# A nanobody against the easA carrier domain

The target is the carrier domain of easA, a nonribosomal peptide synthetase from Emericella nidulans. The site spans two helices and adjoining loops, with acidic side chains beside small hydrophobic surfaces.

Target sequence: TNNEVVEKDIREICAEVLRRPVGKIKLDKSFIAQGGDSLLAIKLMARCGEAGYTITINDMLQATSIRELCQSVKLAE

Starting nanobody: QVQLQESGGGLVQPGGSLRLSCAASGSTSRIRRMGWYRQAPGKQRELVAAIHDDGSALYADSVKGRFTISRDNAKNTVYLQMNSLKPEDTAVYYCTARLAGYAETYWGQGTQVTVSS

A model of the two together, with the target as the first chain:
Amino acid sequence: TNNEVVEKDIREICAEVLRRPVGKIKLDKSFIAQGGDSLLAIKLMARCGEAGYTITINDMLQATSIRELCQSVKLAE
Amino acid sequence: QVQLQESGGGLVQPGGSLRLSCAASGSTSRIRRMGWYRQAPGKQRELVAAIHDDGSALYADSVKGRFTISRDNAKNTVYLQMNSLKPEDTAVYYCTARLAGYAETYWGQGTQVTVSS
Repeated sequence: TNNEVVEKDIREICAEVLRRPVGKIKLDKSFIAQGGDSLLAIKLMARCGEAGYTITINDMLQATSIRELCQSVKLAE
Repeated sequence: QVQLQESGGGLVQPGGSLRLSCAASGSTSRIRRMGWYRQAPGKQRELVAAIHDDGSALYADSVKGRFTISRDNAKNTVYLQMNSLKPEDTAVYYCTARLAGYAETYWGQGTQVTVSS
């Protein structure tokens, strides 16, 4: 489904941004809890945007997990 | 670096069909995701469809049921079958690729699709 593809993509993008193996990225933890900071969050937003996923800074701050963040992603303009 | 070459664009009447193809070359890594974006004049570029190397696919709501994305992993080639075309599908269509282990997206030069009566 679209949701499965989005989660796979965002998990993989998080892994690259955090410079960690994808298997170490936990969907039940937030980006910040896994070593993200404000600079890395900007990079994450940009790379997700290139993949067609719009994520706002508010989405990043409000999400308690990567899974929750994926639910806030917008695909169309 | 990855080079992407699109083909298959053209002019078609509403209700018609087109098949886009895009071959990737120059990659030293497995191509994890290939996809298609489009951009109409005066509009923002939007994701149309994407497909991972395991065959799982994603579609924009505006094209679900009408467009089918597929890929041939041996040829590093992605296809977009576009059926029941509408004037609002008119855009430049861009092929994209993302390599395994990388977050960066590579882009083709685009191919024009025009749907007009």

Numbering is sequential along each chain, not by an antibody scheme. All structures and binding effects here are computed, not measured. Each step mutates the parent sequence, the best design up to that point.

## The N-terminal edge and the acidic patch

If histidine is put in place of Tyr59 in CDR2, the binder is predicted to bind about equally well. Both residues hydrogen-bond to target Asn2 through their backbone, which probably explains the tolerance. The parent sequence stays.

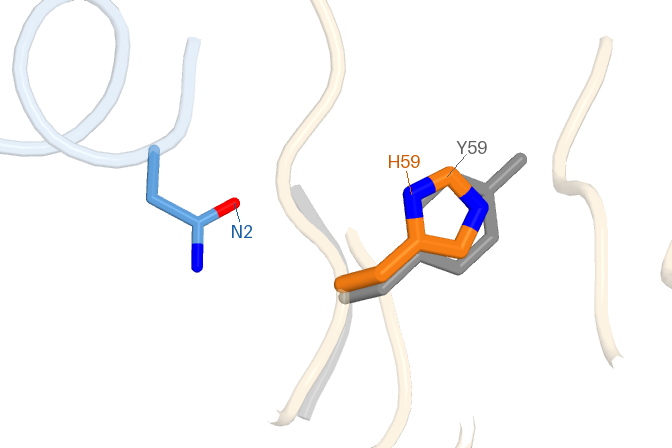
Histidine in place of Tyr59 by target Asn2, with the old side chain gray, the new orange and the target blue. Throughout, dashed lines are the polar contacts of just the one model drawn; some don't hold up in repeat predictions, and the text doesn't count them.

If you put phenylalanine in place of Arg33, serine in place of Tyr59 and valine in place of Arg98, predicted binding drops sharply, and no reliable pose emerges. In the parent, CDR1's Arg33 pairs with target Asp9, and CDR3's Arg98 with Asp9 and Glu12. Uncharged replacements cannot form these salt bridges, though no single mutation can be blamed.

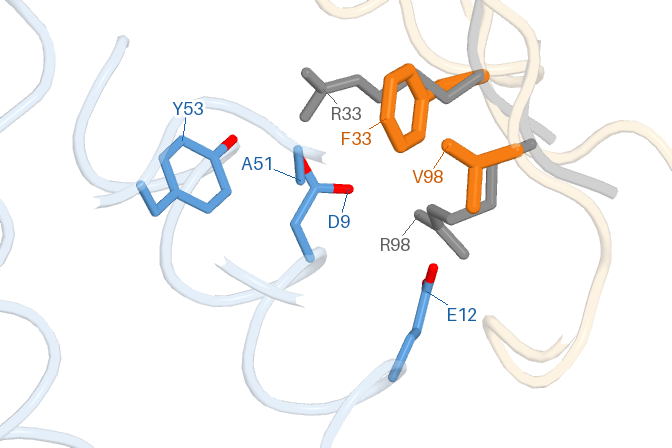
Phenylalanine 33 and valine 98 overlaid on the parent pose, with target Asp9, Glu12, Ala51 and Tyr53.

Versus the parent, the variant with asparagine in place of Ser56, leucine in place of Arg98 and histidine in place of Thr105 is probably the stronger binder. Leu98 trades the salt bridges for hydrophobic contact with target Ala51, while binder Tyr102 gains a hydrogen bond to Asp9. His105 hydrogen-bonds to the backbone of target Glu50, and Asn56 only grazes the target. The step cannot apportion credit, and all three mutations carry forward.

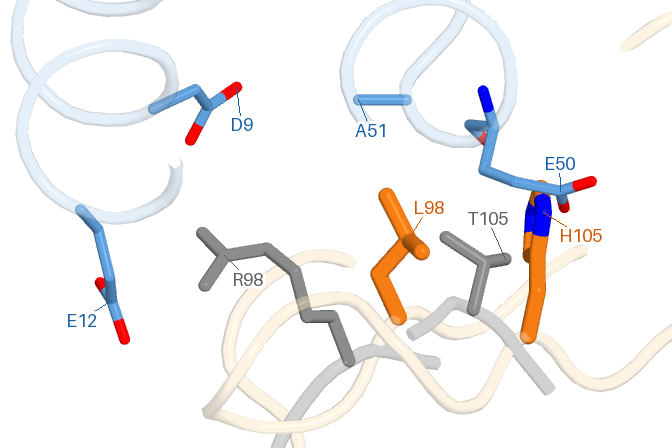
Leucine 98 and histidine 105, with target Asp9, Glu12, Glu50 and Ala51.

If asparagine goes in place of His52, glycine in place of Asn56 and arginine in place of Tyr102, the binder is expected to bind far worse. Asn52 keeps a hydrogen bond to target Asp9 but loses the packing on Lys8. Tyr102 lies against target Asp9, Glu12 and Ile13, whereas arginine finds no stable contact despite its complementary charge.

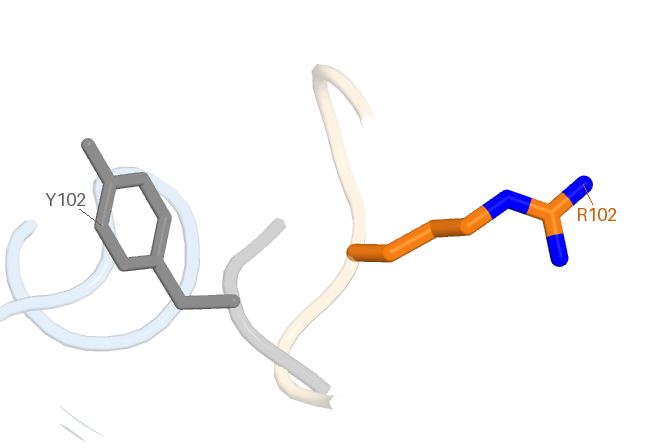
Arginine in place of Tyr102, with the old binder overlaid on the new pose and no target residue close enough to draw.

## CDR2 along the first helix

If you put lysine in place of Leu58 and aspartate in place of Ala103, predicted binding falls steeply, with no dependable pose. Leu58 nestles against target Asn2, Val5, Tyr53 and Leu75, a largely hydrophobic patch where a charge is probably costly. Ala103 only brushes target Arg47, but its mutation may also contribute.

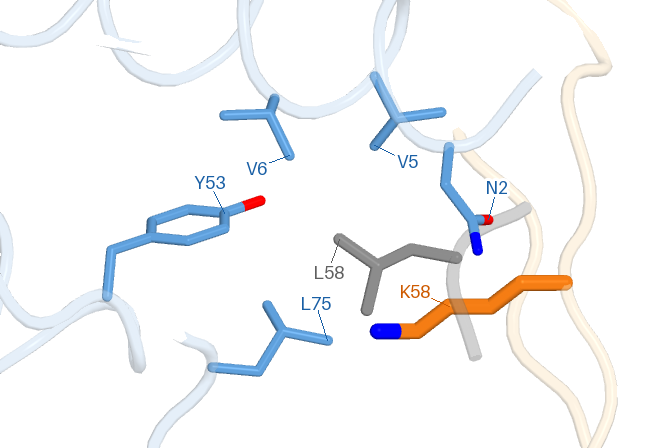
Lysine in place of Leu58, with target Asn2, Val5, Tyr53 and Leu75.

Versus the parent, the variant with asparagine in place of Asp54 is probably a much weaker binder. Asp54 forms a salt bridge with target Lys8, and the variant cannot be placed with confidence. Asparagine is nearly the same shape but neutral, so the charge appears to be what matters.

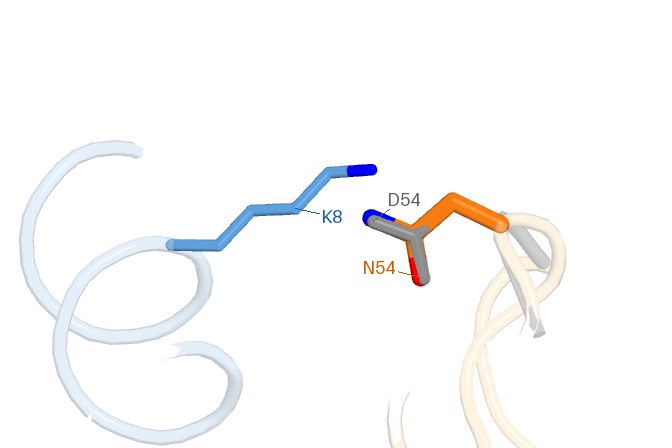
Asparagine in place of Asp54, overlaid on the parent pose, with target Lys8.

If arginine is put in place of Leu58 and isoleucine in place of Ala103, the binder is predicted to bind far worse. The pose is again uncertain. Arginine brings a charge to the patch around target Val5 and Leu75, a plausible cause, though the bulkier isoleucine is not ruled out.

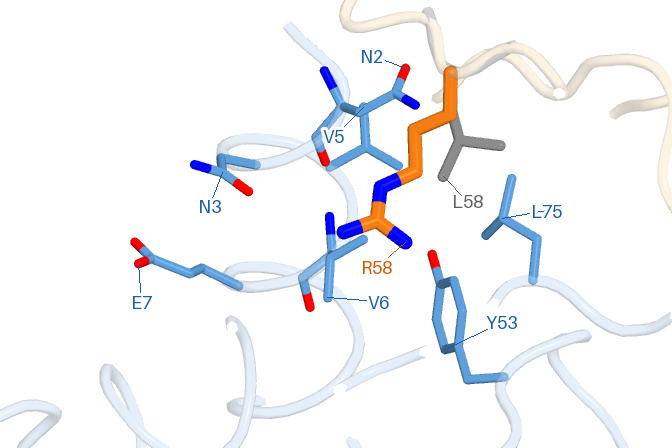
Arginine in place of Leu58, overlaid on the parent pose, with target Asn2, Val5, Tyr53 and Leu75.

If you put arginine in place of His52, predicted binding goes up. Histidine touches target Lys8 and hydrogen-bonds to Asp9. Arginine lies along Val5 and Lys8 and forms salt bridges with both Asp9 and Glu12, while binder Tyr102 adds a hydrogen bond to Glu12. These gains apparently outweigh a lost salt bridge between binder Asp53 and Lys8. Arg52 carries forward.

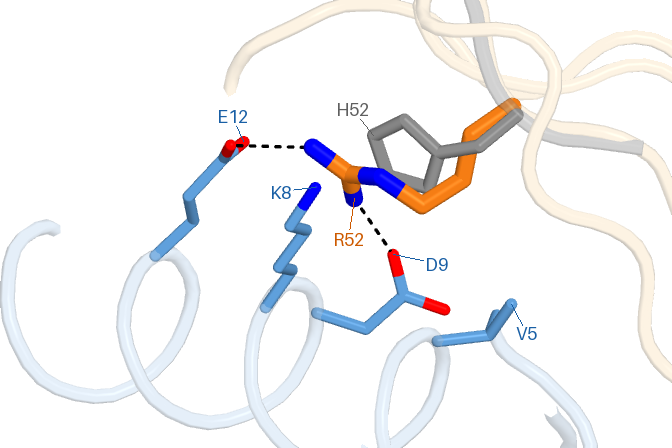
Arginine in place of His52, with target Val5, Lys8, Asp9 and Glu12.

## Where CDR2 and CDR3 meet

Versus the parent, the variant with arginine in place of Leu98 is probably the weaker binder. It gives up leucine's contact with target Ala51 and restores the salt bridges to Asp9 and Glu12, but binder Tyr102 loses its hydrogen bonds to both. Arginine seems to compete with tyrosine for carboxylates that Arg52 already engages.

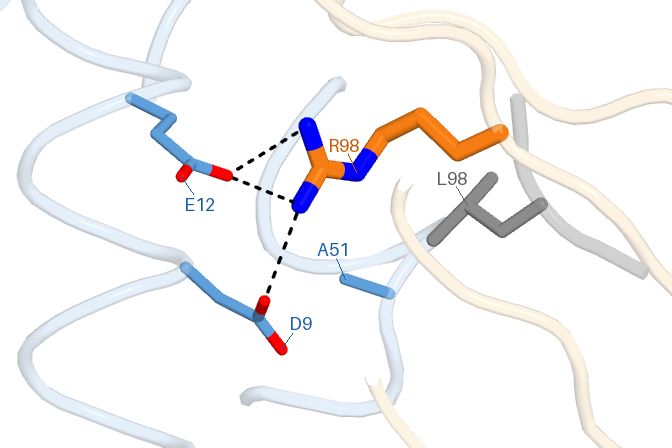
Arginine in place of Leu98, with target Asp9, Glu12 and Ala51.

If leucine goes in place of both Arg52 and Tyr102, and serine in place of His105, the binder is expected to bind much worse. Leu52 still covers target Val5 and Lys8, but neither leucine can bond to Asp9 or Glu12, and Leu102 merely skims Glu16. Ser105 loses the bond to target Glu50's backbone. The combined loss of polar contacts is the likely cause.

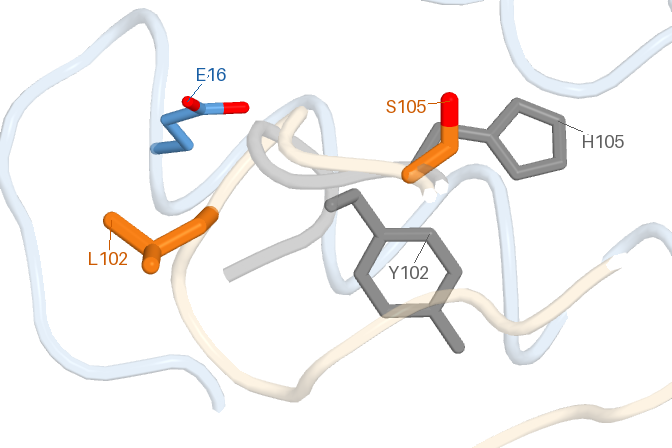
Leucine 102 and serine 105, with the old binder overlaid on the new pose and target Glu16 drawn.

If you put serine in place of both Asn56 and Gly101, predicted binding rises. Position 56 remains at the fringe, and Ser101 keeps glycine's backbone hydrogen bond to target Arg47. Binder His105 gains packing on target Glu50, but the contacts do little to explain the improvement. Both serines carry forward.

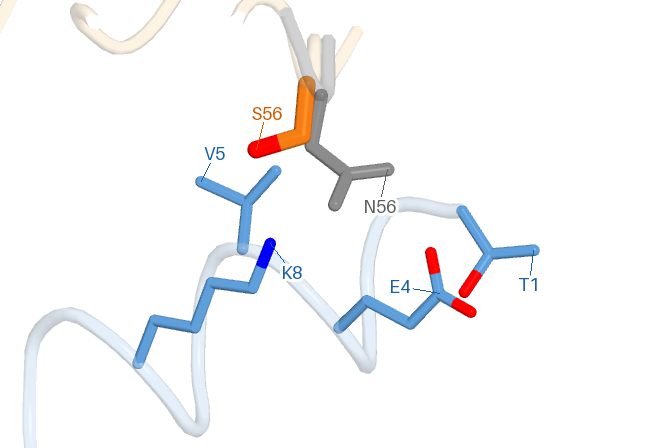
Serine in place of Asn56, with target Thr1, Glu4, Val5 and Lys8.

Versus the parent, the variant with alanine in place of Arg33, histidine in place of Arg52 and leucine in place of Tyr59 is probably far weaker, and it has no trustworthy pose. Both arginines that pair with target Asp9 are gone, as are Arg33's hydrogen bonds to target Tyr53 and the Ala51 backbone. Earlier parents dock with His52, so suspicion falls mainly on losing Arg33.

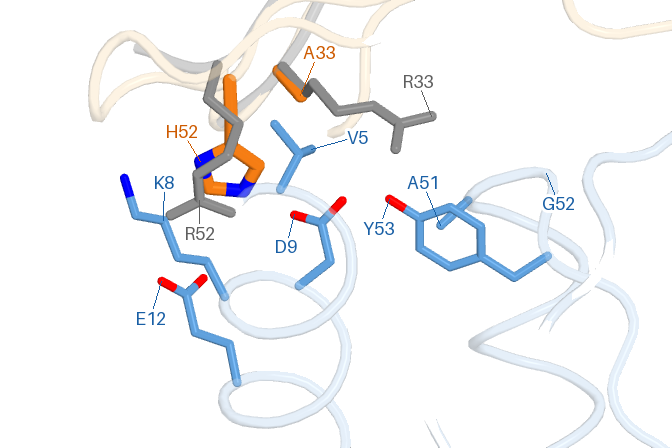
Alanine 33 and histidine 52 overlaid on the parent pose, with target Asp9, Glu12, Ala51 and Tyr53.

If proline is put in place of Arg52, aspartate in place of Leu58 and lysine in place of Tyr102, the binder is predicted to bind far worse. No convincing pose is found. Proline cannot form the salt bridges, aspartate charges the hydrophobic patch, and lysine lacks the ring that rests on the target's first helix. Any could contribute.

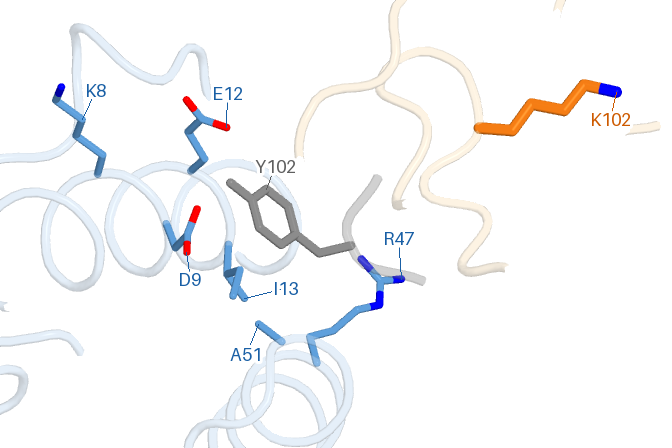
Lysine in place of Tyr102, overlaid on the parent pose, with target Asp9, Glu12 and Ile13.

## The hydrophobic patch and the helix face

If you put tyrosine in place of Leu58 and asparagine in place of Ala100, predicted binding goes down sharply. Tyr58 touches target Asn2, Val5 and Leu75 but misses Tyr53, and binder Tyr37 loses its hydrogen bond to target Gly52's backbone. The ring may fit poorly, although position 100 also changes, losing a faint contact with target Glu16.

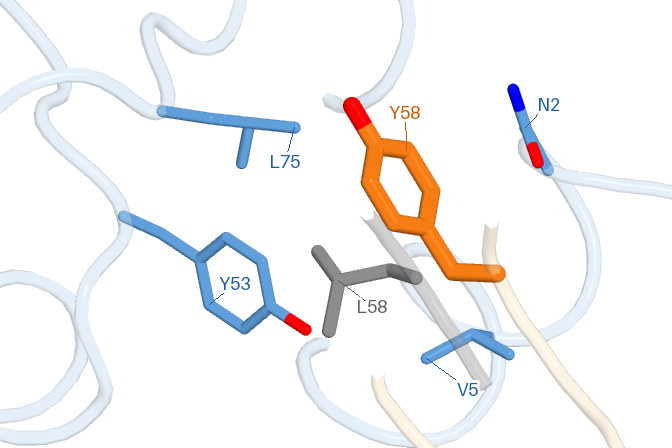
Tyrosine in place of Leu58, with target Asn2, Val5, Tyr53 and Leu75.

Versus the parent, the variant with glutamate in place of Tyr102 is probably the weaker binder. Glutamate abandons target Asp9, Glu12 and Ile13, plausibly repelled by the acids, and only grazes Glu16 and Arg47. Binder Ser101 and His105 also lose hydrogen bonds, suggesting that the tyrosine helps seat CDR3.

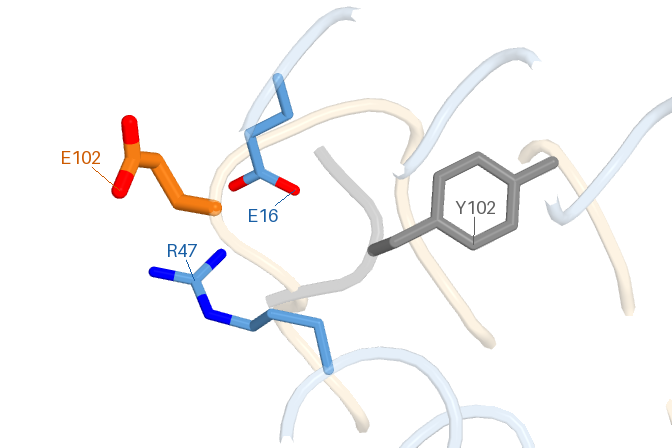
Glutamate in place of Tyr102, with the old binder overlaid on the new pose and target Glu16 and Arg47 drawn.

If methionine goes in place of Ser56 and proline in place of Leu58, the binder is expected to bind far worse. Met56 gains packing on target Glu4 and Val5, but Pro58 retains only Val5 of leucine's partners, and binder framework contacts with target Ala76 and Glu77 disappear. Proline probably leaves the patch underfilled, though its effect is not isolated.

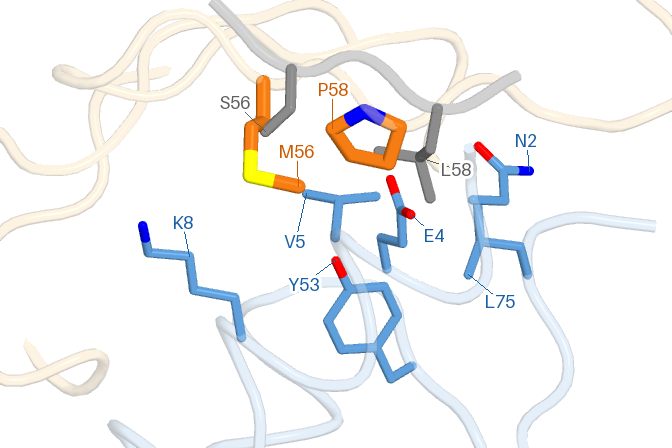
Methionine 56 and proline 58, with target Glu4, Val5, Tyr53 and Leu75.

If you put lysine in place of Tyr102 alone, predicted binding drops steeply. Lysine forms a salt bridge with target Glu12, touches Ile13 and bonds to Glu16 through its backbone. Yet it loses Asp9, and the same Ser101 and His105 bonds vanish as with glutamate. Since either charge does worse, the ring and hydroxyl probably matter more than charge pairing.

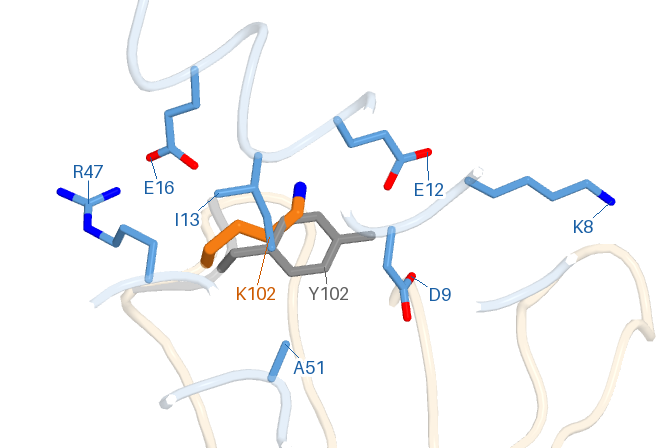
Lysine in place of Tyr102, with target Asp9, Glu12, Ile13 and Glu16.

Versus the parent, the variant with tyrosine in place of Arg33 and phenylalanine in place of Leu58 is probably a far weaker binder, with no settled pose. Tyrosine cannot reproduce the salt bridge to target Asp9, and phenylalanine may crowd the patch that leucine fills. Their effects cannot be separated.

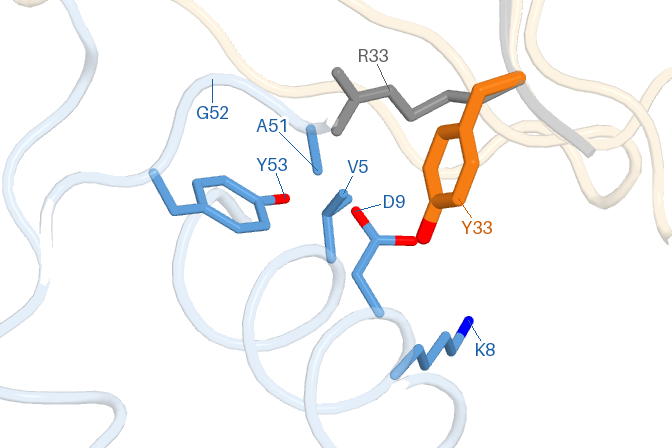
Tyrosine in place of Arg33, overlaid on the parent pose, with target Asp9, Ala51 and Tyr53.

## What the target wants

The best design carries the mutations Arg52, Leu98, Ser101 and His105, with position 56 back to serine. It is predicted to bind far better than the start, with a confidently modelled interface.

Final nanobody: QVQLQESGGGLVQPGGSLRLSCAASGSTSRIRRMGWYRQAPGKQRELVAAIRDDGSALYADSVKGRFTISRDNAKNTVYLQMNSLKPEDTAVYYCTALLASYAEHYWGQGTQVTVSS

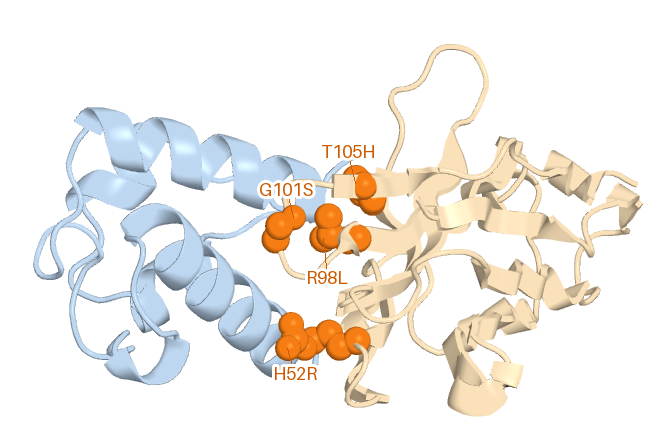
The final complex, with the target pale blue, the binder pale orange and side chains that differ from the start as orange spheres.

The predictions favor meeting target Asp9 and Glu12 with binder Arg32, Arg33 and Arg52, alongside a tyrosine at 102 that hydrogen-bonds to both and packs on Ile13. Target Lys8 calls for a negative charge at binder position 54. Leucine suits position 58, against target Val5, Tyr53 and Leu75, and position 98, by Ala51. His105 engages target Glu50, and position 59 accepts histidine or tyrosine.

The predictions disfavor neutralizing Asp54, placing lysine or glutamate at 102, and adding another arginine at 98. Every variant replacing Arg33 or Leu58 is also predicted to bind far worse, though always in combination with other mutations.